# Substitutions in a minibinder against a bacterial pyridoxamine 5'-phosphate oxidase domain protein

The target was a bacterial pyridoxamine 5'-phosphate oxidase N-terminal domain-containing protein, or possibly one domain of it. Its site combined a strand near the C-terminus, a largely hydrophobic sheet surface and loops bearing charged residues.

Target sequence: MLDKIQPHAVLATEYGGQPYTSLIAYALTPDTKGLIFITPRSTRKYTNILKNERVSLLIDTRKNTPEDYLSAESITILGKAHPVRKGTQWERLIRVFTEKHSRLGKVTDSPKTALILVEISTCIHVTQFQSVTIWEVS

Starting 68-residue minibinder: SRQRVRIGGLPAVARVERREDDPNDPRPWRLTVRLESGVTMIIPGPSEAAARRTFERVLAILGLELEQ

Backbone model:
């Protein structure tokens, strides 16, 4: 599996009517039903998730050149986010995350760091010429 | 015509069909991919080839390998 296309995503969270966006490093779960990332527990994204589990993410192919006007694509991911408690599931998922993001391995051991699982409901692929729903979990 | 594939190492079944229930639909072709995990991907296109190209681009963006 190659991760060089887009290892990062824009995460959108919301509380009190105020959207908030931030950059995260992510990995898909092996069953593709979910997406995981880590965050310090002190961040706005973390506190928003505790109060409103509904999130979205944007993954895109932009290169920030004029060619993006015609060729950049994106995937919007809709889902519900929850912190993962330490235990068997946590150990499996953190291994998936650190295999993709080996430079972040030491950060995952900190008690100040939370692992977040987003359970995906819908993915929407967008190009200049079409928008489609391409992912549904049953 | 069903095709067995693997997506990110996960077994899946891909099926393509053309919908004829709306003659004005600009993307009547549907590639349906059902993963063993329970995930279903539905990719419409103006042709079977276009739907397959869209599917391949989505997998590439997500970093998922396709094996046939």
């Amino acid at each position: 599996m190659l991760d060089k296309i887009q290892p990062h995503a824009v995460l959108a969270t919301e509380y009190g009517g105020q959207p908030y966006t931030s950059l995260i490093a992510y990995a898909l779960t092996p069953d593709t039903k979910g997406l995981i990332f880590i965050t310090p527990r002190s961040t706005r994204k973390y506190t928003n998730i505790l109060k409103n589990e509904r999130v979205s993410l944007l993954i895109d192919t932009r290169k920030n050149t004029p060619e993006d006007y015609l060729s950049a694509e994106s995937i919007t991911i809709l889902g519900k986010a929850h912190p993962v408690r330490k235990g068997t599931q946590w150990e499996r998922l953190i291994r998936v995350f650190t295999e993709k993001h080996s430079r972040l391995g030491k950060v995952t051991d900190s008690p100040k760091t939370a692992l977040i699982l987003v359970e995906i409901s819908t993915c929407i692929h967008v190009t200049q010429f079409q928008s489609v729903t391409i992912w549904e979990v049953s | 015509s069903r095709q067995r594939v693997r997506i990110g190492g996960l077994p899946a079944v891909a099926r393509v069909e053309r919908r004829e229930d709306d003659p004005n639909d600009p993307r009547p072709w549907r590639l349906t991919v059902r993963l063993e995990s329970g995930v279903t991907m539905i990719i419409p296109g103006p042709s079977e080839a276009a739907a397959r190209r869209t599917f391949e681009r989505v997998l590439a963006i997500l970093g998922l390998e396709l094996e046939q």

The binder began with its fourth strand alongside the target's C-terminal strand and its helix against the sheet. All binding verdicts came from computed assessments of predicted structures; nothing was measured. Each round modified the current lead, the best design up to then, and was compared with it.

## Round 1: isoleucine 42 to threonine, leucine 62 to methionine

Binder Ile42, in the fourth strand, only grazed the target, while helix residue Leu62 rested against target Ile75 and Trp135. The pair was predicted to boost binding and was carried forward.

Thr42 made a backbone hydrogen bond with target Ile134. Met62 kept leucine's partners and added target Leu28 and Ile59. Either better strand pairing or methionine's longer reach could have been responsible.

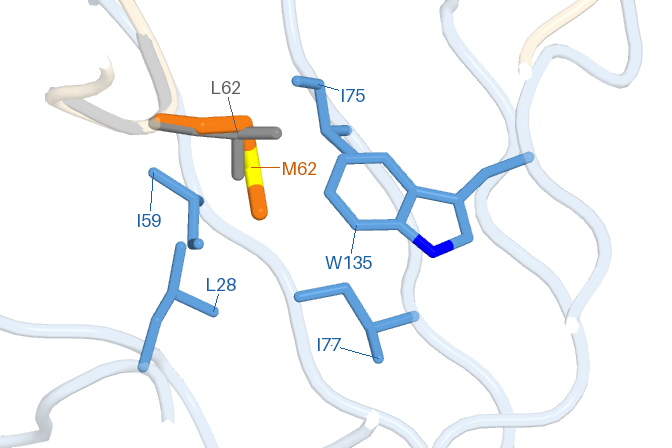
Leucine 62 (gray) to methionine (orange), with target Leu28, Ile59, Ile75, Ile77 and Trp135 in blue. Each close-up shows one of several predicted models, with close polar atoms joined by dashes; only those that persist from model to model count as bonds in the text.

## Round 2: threonine 40 to valine

Binder Thr40 paired its strand backbone with target Glu136. Valine was predicted to be harmless but no improvement, so threonine stayed. The hydrogen bond persisted, probably because both branched side chains suit a strand.

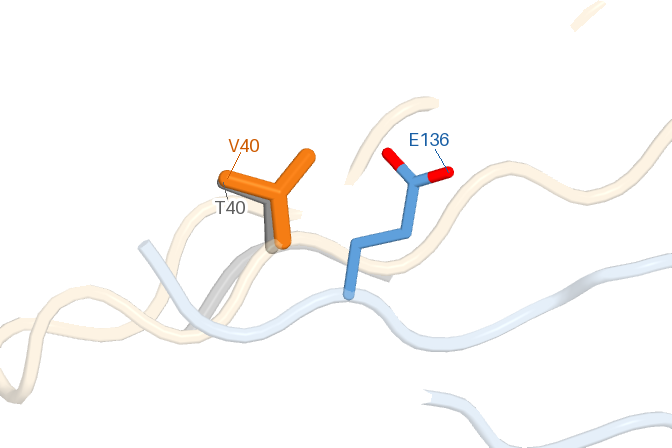
Threonine 40 to valine, beside target Glu136.

## Round 3: leucine 59 to alanine

Leu59, in the binder's helix, had no consistent contact with the target. The alanine variant ranked far worse and could not be placed reliably. Contacts did not explain this, though leucine may have supported the binder's own fold.

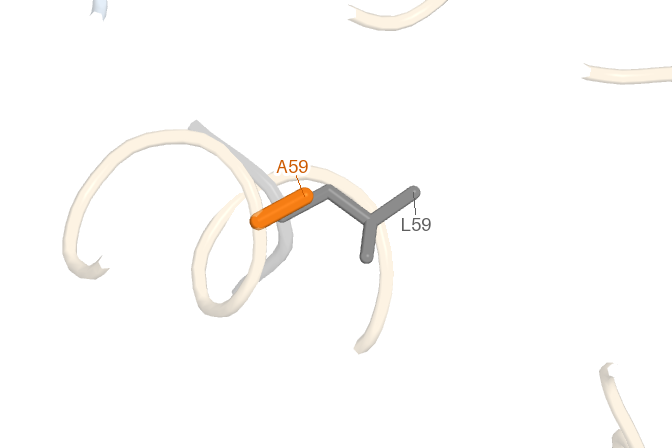
Leucine 59 to alanine, with no target residue near enough to draw.

## Round 4: leucine 10 to phenylalanine, isoleucine 43 to threonine, arginine 57 to isoleucine

Binder strand residues Leu10 and Ile43 touched target Asp31 and Ile134, respectively, and helix residue Arg57 formed a salt bridge with target Glu73. Together, the substitutions were predicted to be very damaging.

No dependable binding arrangement emerged. Removing the charge or making position 43 polar were plausible causes, but no substitution was isolated.

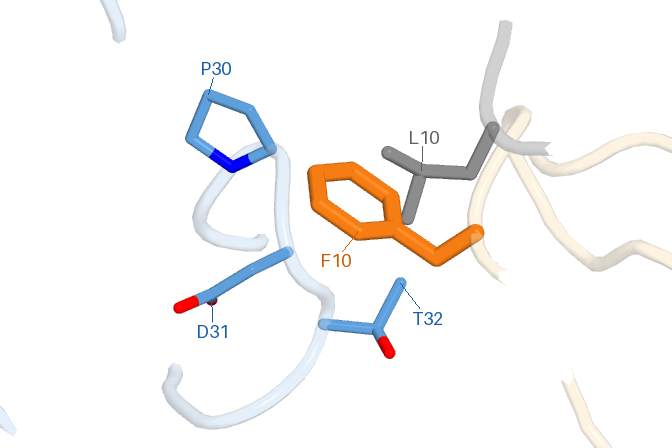
Leucine 10 to phenylalanine, near target Pro30, Asp31 and Thr32.

## Round 5: valine 39 to threonine

Val39, in the binder's fourth strand, lay against target Lys33 and Trp135. Threonine was predicted to diminish binding greatly, and the binder's position became uncertain. The substitution exchanged a methyl for a hydroxyl, which in this pose may have sat poorly beside the tryptophan ring.

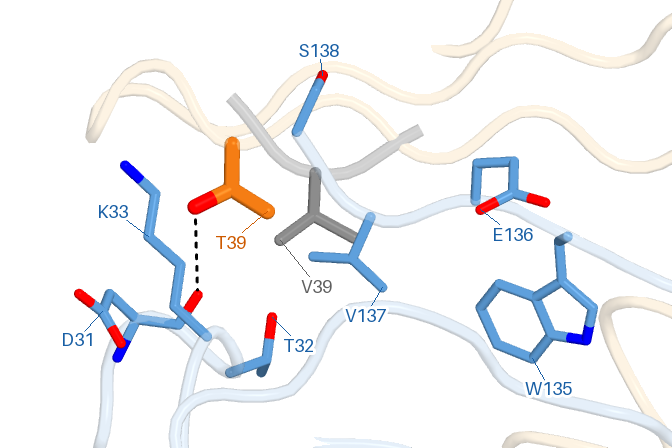
Valine 39 to threonine, near target Asp31, Lys33 and Trp135.

## Round 6: methionine 41 to isoleucine, proline 44 to aspartate, isoleucine 61 to leucine

On the binder's strand, Met41 contacted target Trp135 and Pro44 met target Val132. Helix residue Ile61 covered target Ile59, Thr61 and Ile75. This variant was expected to be a much weaker binder.

It yielded no trustworthy complex. A charge near hydrophobic surface, or the two reshaped nonpolar side chains, might have spoiled the fit.

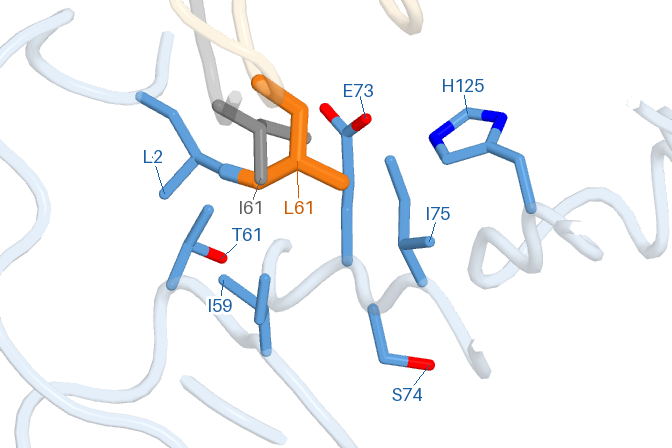
Isoleucine 61 to leucine, near target Ile59, Thr61 and Ile75.

## Round 7: methionine 41 to tyrosine, proline 44 to methionine, threonine 54 to serine

Binder Met41 and Pro44 still touched target Trp135 and Val132, while Thr54 in the helix just brushed target His125. The combination ranked far better and became the current lead.

Tyr41 hydrogen-bonded to the side chain and backbone of target Thr32 and lay against Trp135 and Val137. Met44 made a backbone hydrogen bond with target Ile134 and also touched Glu136. Ser54 hydrogen-bonded to target His125 and Trp135.

The pose shifted, moving the strand pairing by two residues: binder Thr40 now paired with target Ser138, and Thr42 with target Glu136. Binder Leu10 lost its contact with target Asp31, and binder Ser37 lost its hydrogen bond there. Proline lacks a backbone NH, so replacing it may have allowed longer pairing, although the gain belonged to the three substitutions together.

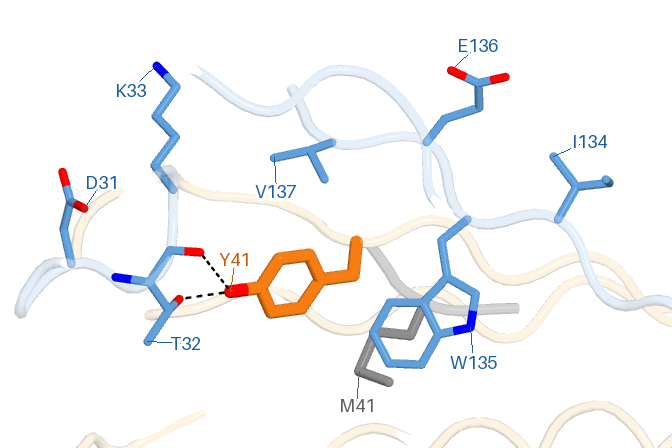
Methionine 41 to tyrosine, near target Thr32, Trp135 and Val137.

## Round 8: tyrosine 41 to asparagine, isoleucine 61 to valine, leucine 64 to phenylalanine

Binder Tyr41 bridged target Thr32, Trp135 and Val137. Ile61 now met target Gln6, Thr61, Glu73 and Ile75, and loop residue Leu64 touched target Leu28 and Thr32. Changing all three was predicted to be very harmful.

The binder could not be positioned with confidence. Two smaller side chains may have left gaps, or phenylalanine may have crowded its neighbors.

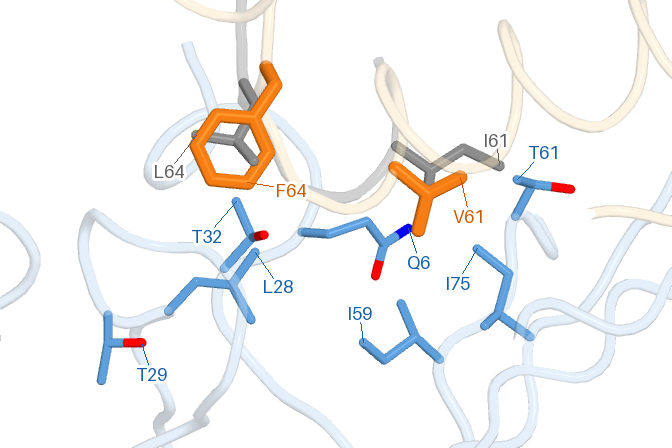
Isoleucine 61 to valine and leucine 64 to phenylalanine, near target Gln6, Leu28, Thr32 and Ile75.

## Round 9: methionine 62 to leucine

Binder Met62 now sat against target Tyr26, Leu28 and Ile59. The reversion ranked about the same, and methionine was retained. Leucine traded target Ile59 for Ile75, suggesting that this hydrophobic patch accepted either shape.

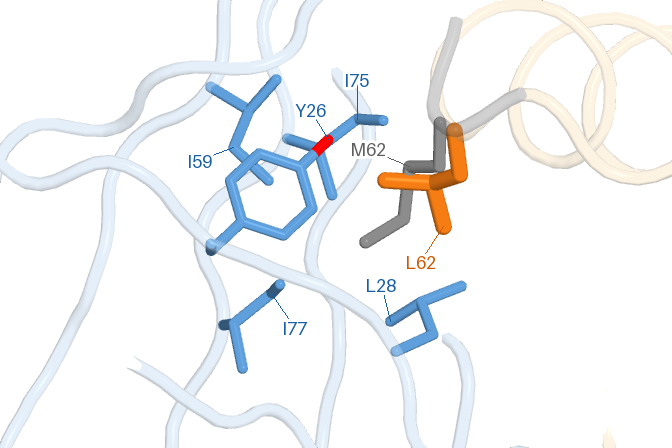
Methionine 62 to leucine, near target Tyr26, Leu28, Ile59 and Ile75.

## Round 10: phenylalanine 55 to leucine

Phe55, in the binder's helix, made only glancing contact with target Trp135. Leucine was predicted to be tolerated, without displacing the current lead.

Leu55 settled against that tryptophan, but binder Tyr41 lost its bond to the backbone of target Thr32, and binder Leu64 lost contact with the same residue. These changes may have offset one another.

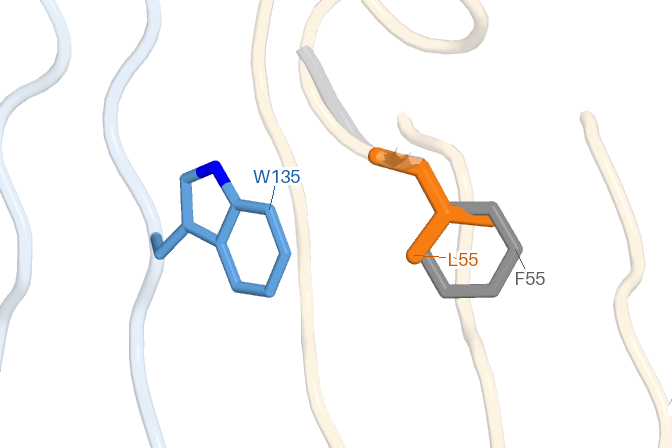
Phenylalanine 55 to leucine, beside target Trp135.

## Round 11: arginine 27 to glutamine, methionine 62 to leucine, leucine 64 to isoleucine

Binder loop residue Arg27 lay across target Val132 and Ile134. Met62 covered its hydrophobic patch, and Leu64 touched target Leu28 and Thr32. The result was expected to be a weaker binder.

Gln27 hydrogen-bonded to the backbone of target Val132, while Ile64 touched only target Leu28. Binder Arg57 lost a salt bridge with target Asp3, and Tyr41 its bond to the target Thr32 backbone. Since Leu62 alone had been neutral, the other substitutions or their combination probably mattered more.

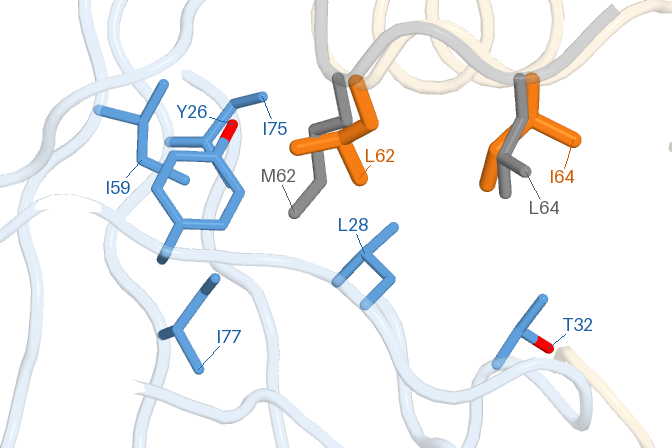
Methionine 62 to leucine and leucine 64 to isoleucine, near target Tyr26, Leu28, Thr32 and Ile75.

## Round 12: valine 39 to threonine

In the shifted pose, binder Val39 touched target Lys33 but no longer Trp135. Threonine was predicted to be advantageous and joined the current lead.

Thr39 kept the lysine contact and hydrogen-bonded to the backbone of target Asp31, although binder Tyr41 and Leu64 each lost an interaction with target Thr32. The substitution that had ranked far worse in round 5 apparently now had surroundings that suited a hydroxyl.

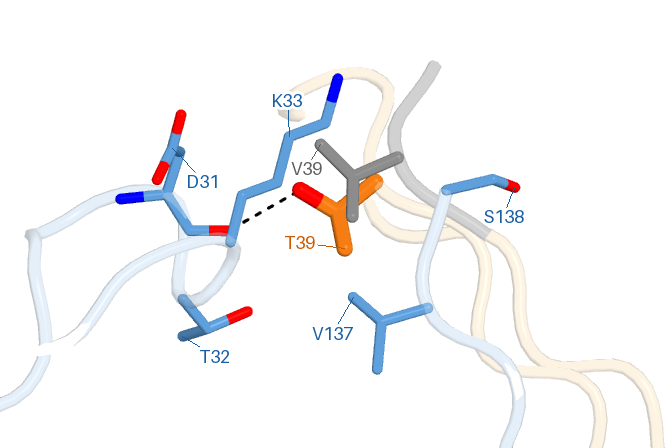
Valine 39 to threonine, near target Asp31, Thr32 and Lys33.

## Round 13: arginine 27 to phenylalanine, methionine 44 to valine

Binder Arg27 contacted target Val132 and Ile134, and Met44 spanned target Ile134 and Glu136. The pair was predicted to diminish binding sharply.

Phe27 retained arginine's partners, while Val44 kept the backbone bond but no longer reached target Glu136. Shorter reach or lost charge may have contributed, though the modest contact changes hardly explained so large a drop.

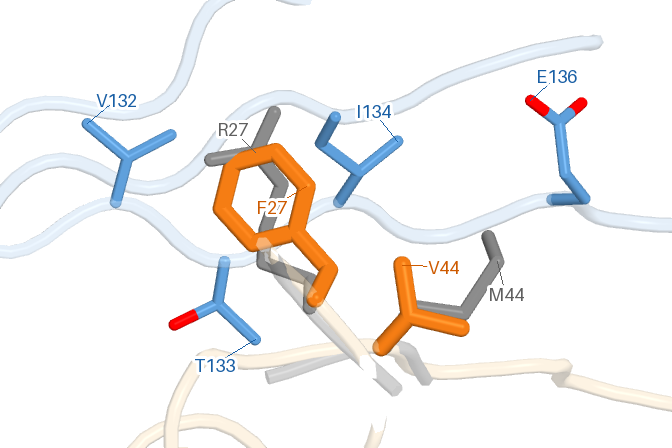
Methionine 44 to valine and arginine 27 to phenylalanine, near target Val132, Ile134 and Glu136.

## Round 14: threonine 40 to valine, methionine 62 to leucine

Binder Thr40 paired with target Ser138, and Met62 touched target Tyr26, Leu28 and Ile59. This variant ranked roughly level with the current lead and was not adopted. Val40 preserved the backbone bond and Leu62 again exchanged target Ile59 for Ile75, consistent with latitude at both positions.

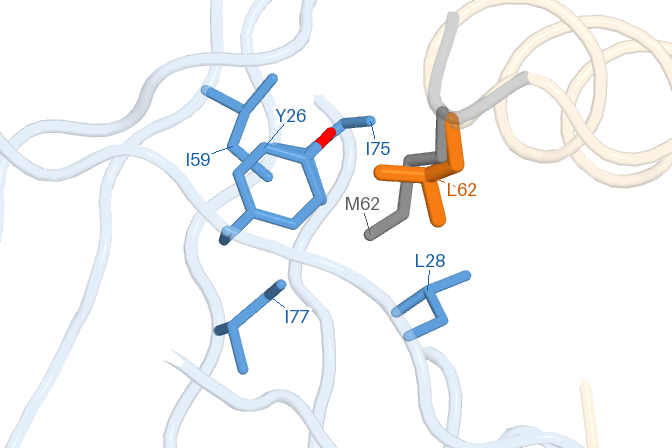
Methionine 62 to leucine, among target Tyr26, Leu28, Ile59 and Ile75.

## Round 15: glycine 45 to tyrosine

Gly45, in the binder's fourth strand, scarcely reached target Thr133. Tyrosine was predicted to be highly damaging, leaving no reliable model of the complex. The ring may have lacked room, or the backbone may have needed glycine's flexibility.

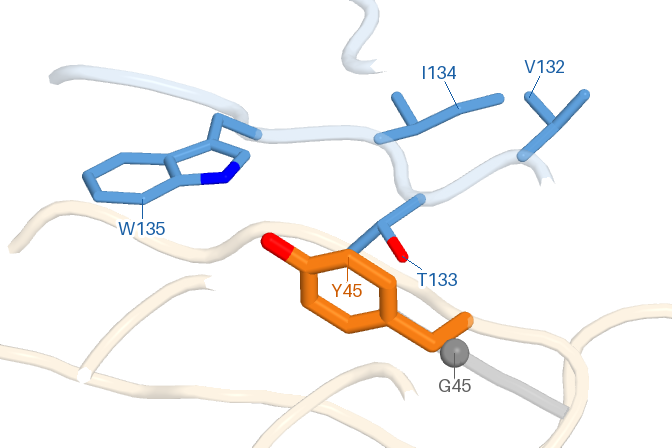
Glycine 45 to tyrosine, overlaid on the earlier pose near target Val132, Thr133, Ile134 and Trp135.

## Round 16: arginine 27 to glutamine, alanine 51 to leucine, leucine 59 to isoleucine

Binder Arg27 rested on target Val132 and Ile134, while helix residues Ala51 and Leu59 skimmed target Thr133 and Trp135, respectively. The variant ranked far worse.

Gln27 bonded to the backbone of target Val132, but neither new helix residue held a steady target contact. Binder Arg57 lost target His125 and Met62 lost target Tyr26, while other contacts formed. The helix may have been disturbed, though no single cause was established.

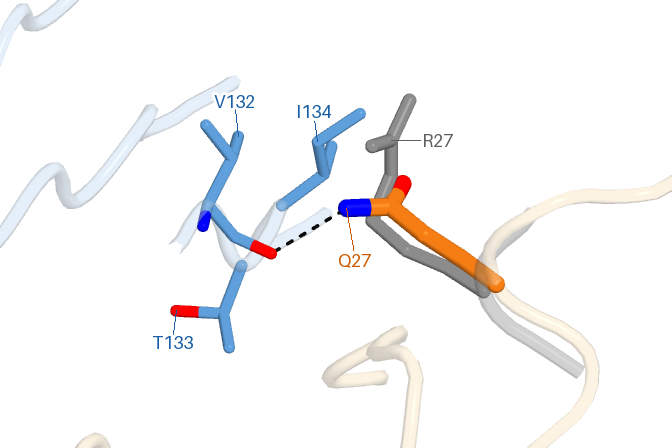
Arginine 27 to glutamine, near target Val132, Thr133 and Ile134.

## The final design

The round 12 design was the best overall. It ranked far better than the start and had a confidently predicted interface, carrying the new residues Thr39, Tyr41, Thr42, Met44, Ser54 and Met62.

Final sequence: SRQRVRIGGLPAVARVERREDDPNDPRPWRLTVRLESGTTYTIMGPSEAAARRSFERVLAIMGLELEQ

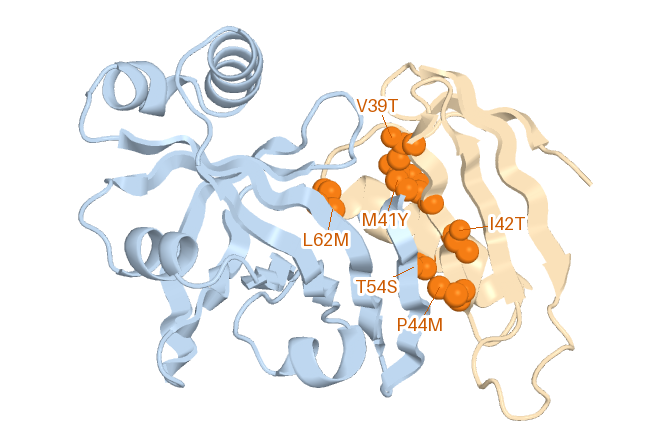
The final complex, with the target pale blue, the binder pale orange and side chains differing from the start as orange spheres.

## What this target wanted from a binder

The predictions favored a strand whose backbone at positions 40, 42 and 44 paired with target Ser138, Glu136 and Ile134. Along it, they favored an aromatic hydrogen-bonding residue at 41, a long nonpolar one at 44, and threonine at 39 once that position no longer touched target Trp135.

On the helix, the preferred design placed a small hydroxyl side chain at 54 by target His125 and Trp135, and arginine at 57 by target Asp3 and Glu73. Hydrophobic binder residues 43, 58, 61, 62 and 64 covered the sheet. Positions 40, 55 and 62 tolerated conservative substitutions.

The predictions disfavored alanine at binder position 59 and tyrosine at 45. Every variant replacing binder Arg27 or Ile61 also ranked lower, although those substitutions always came with others.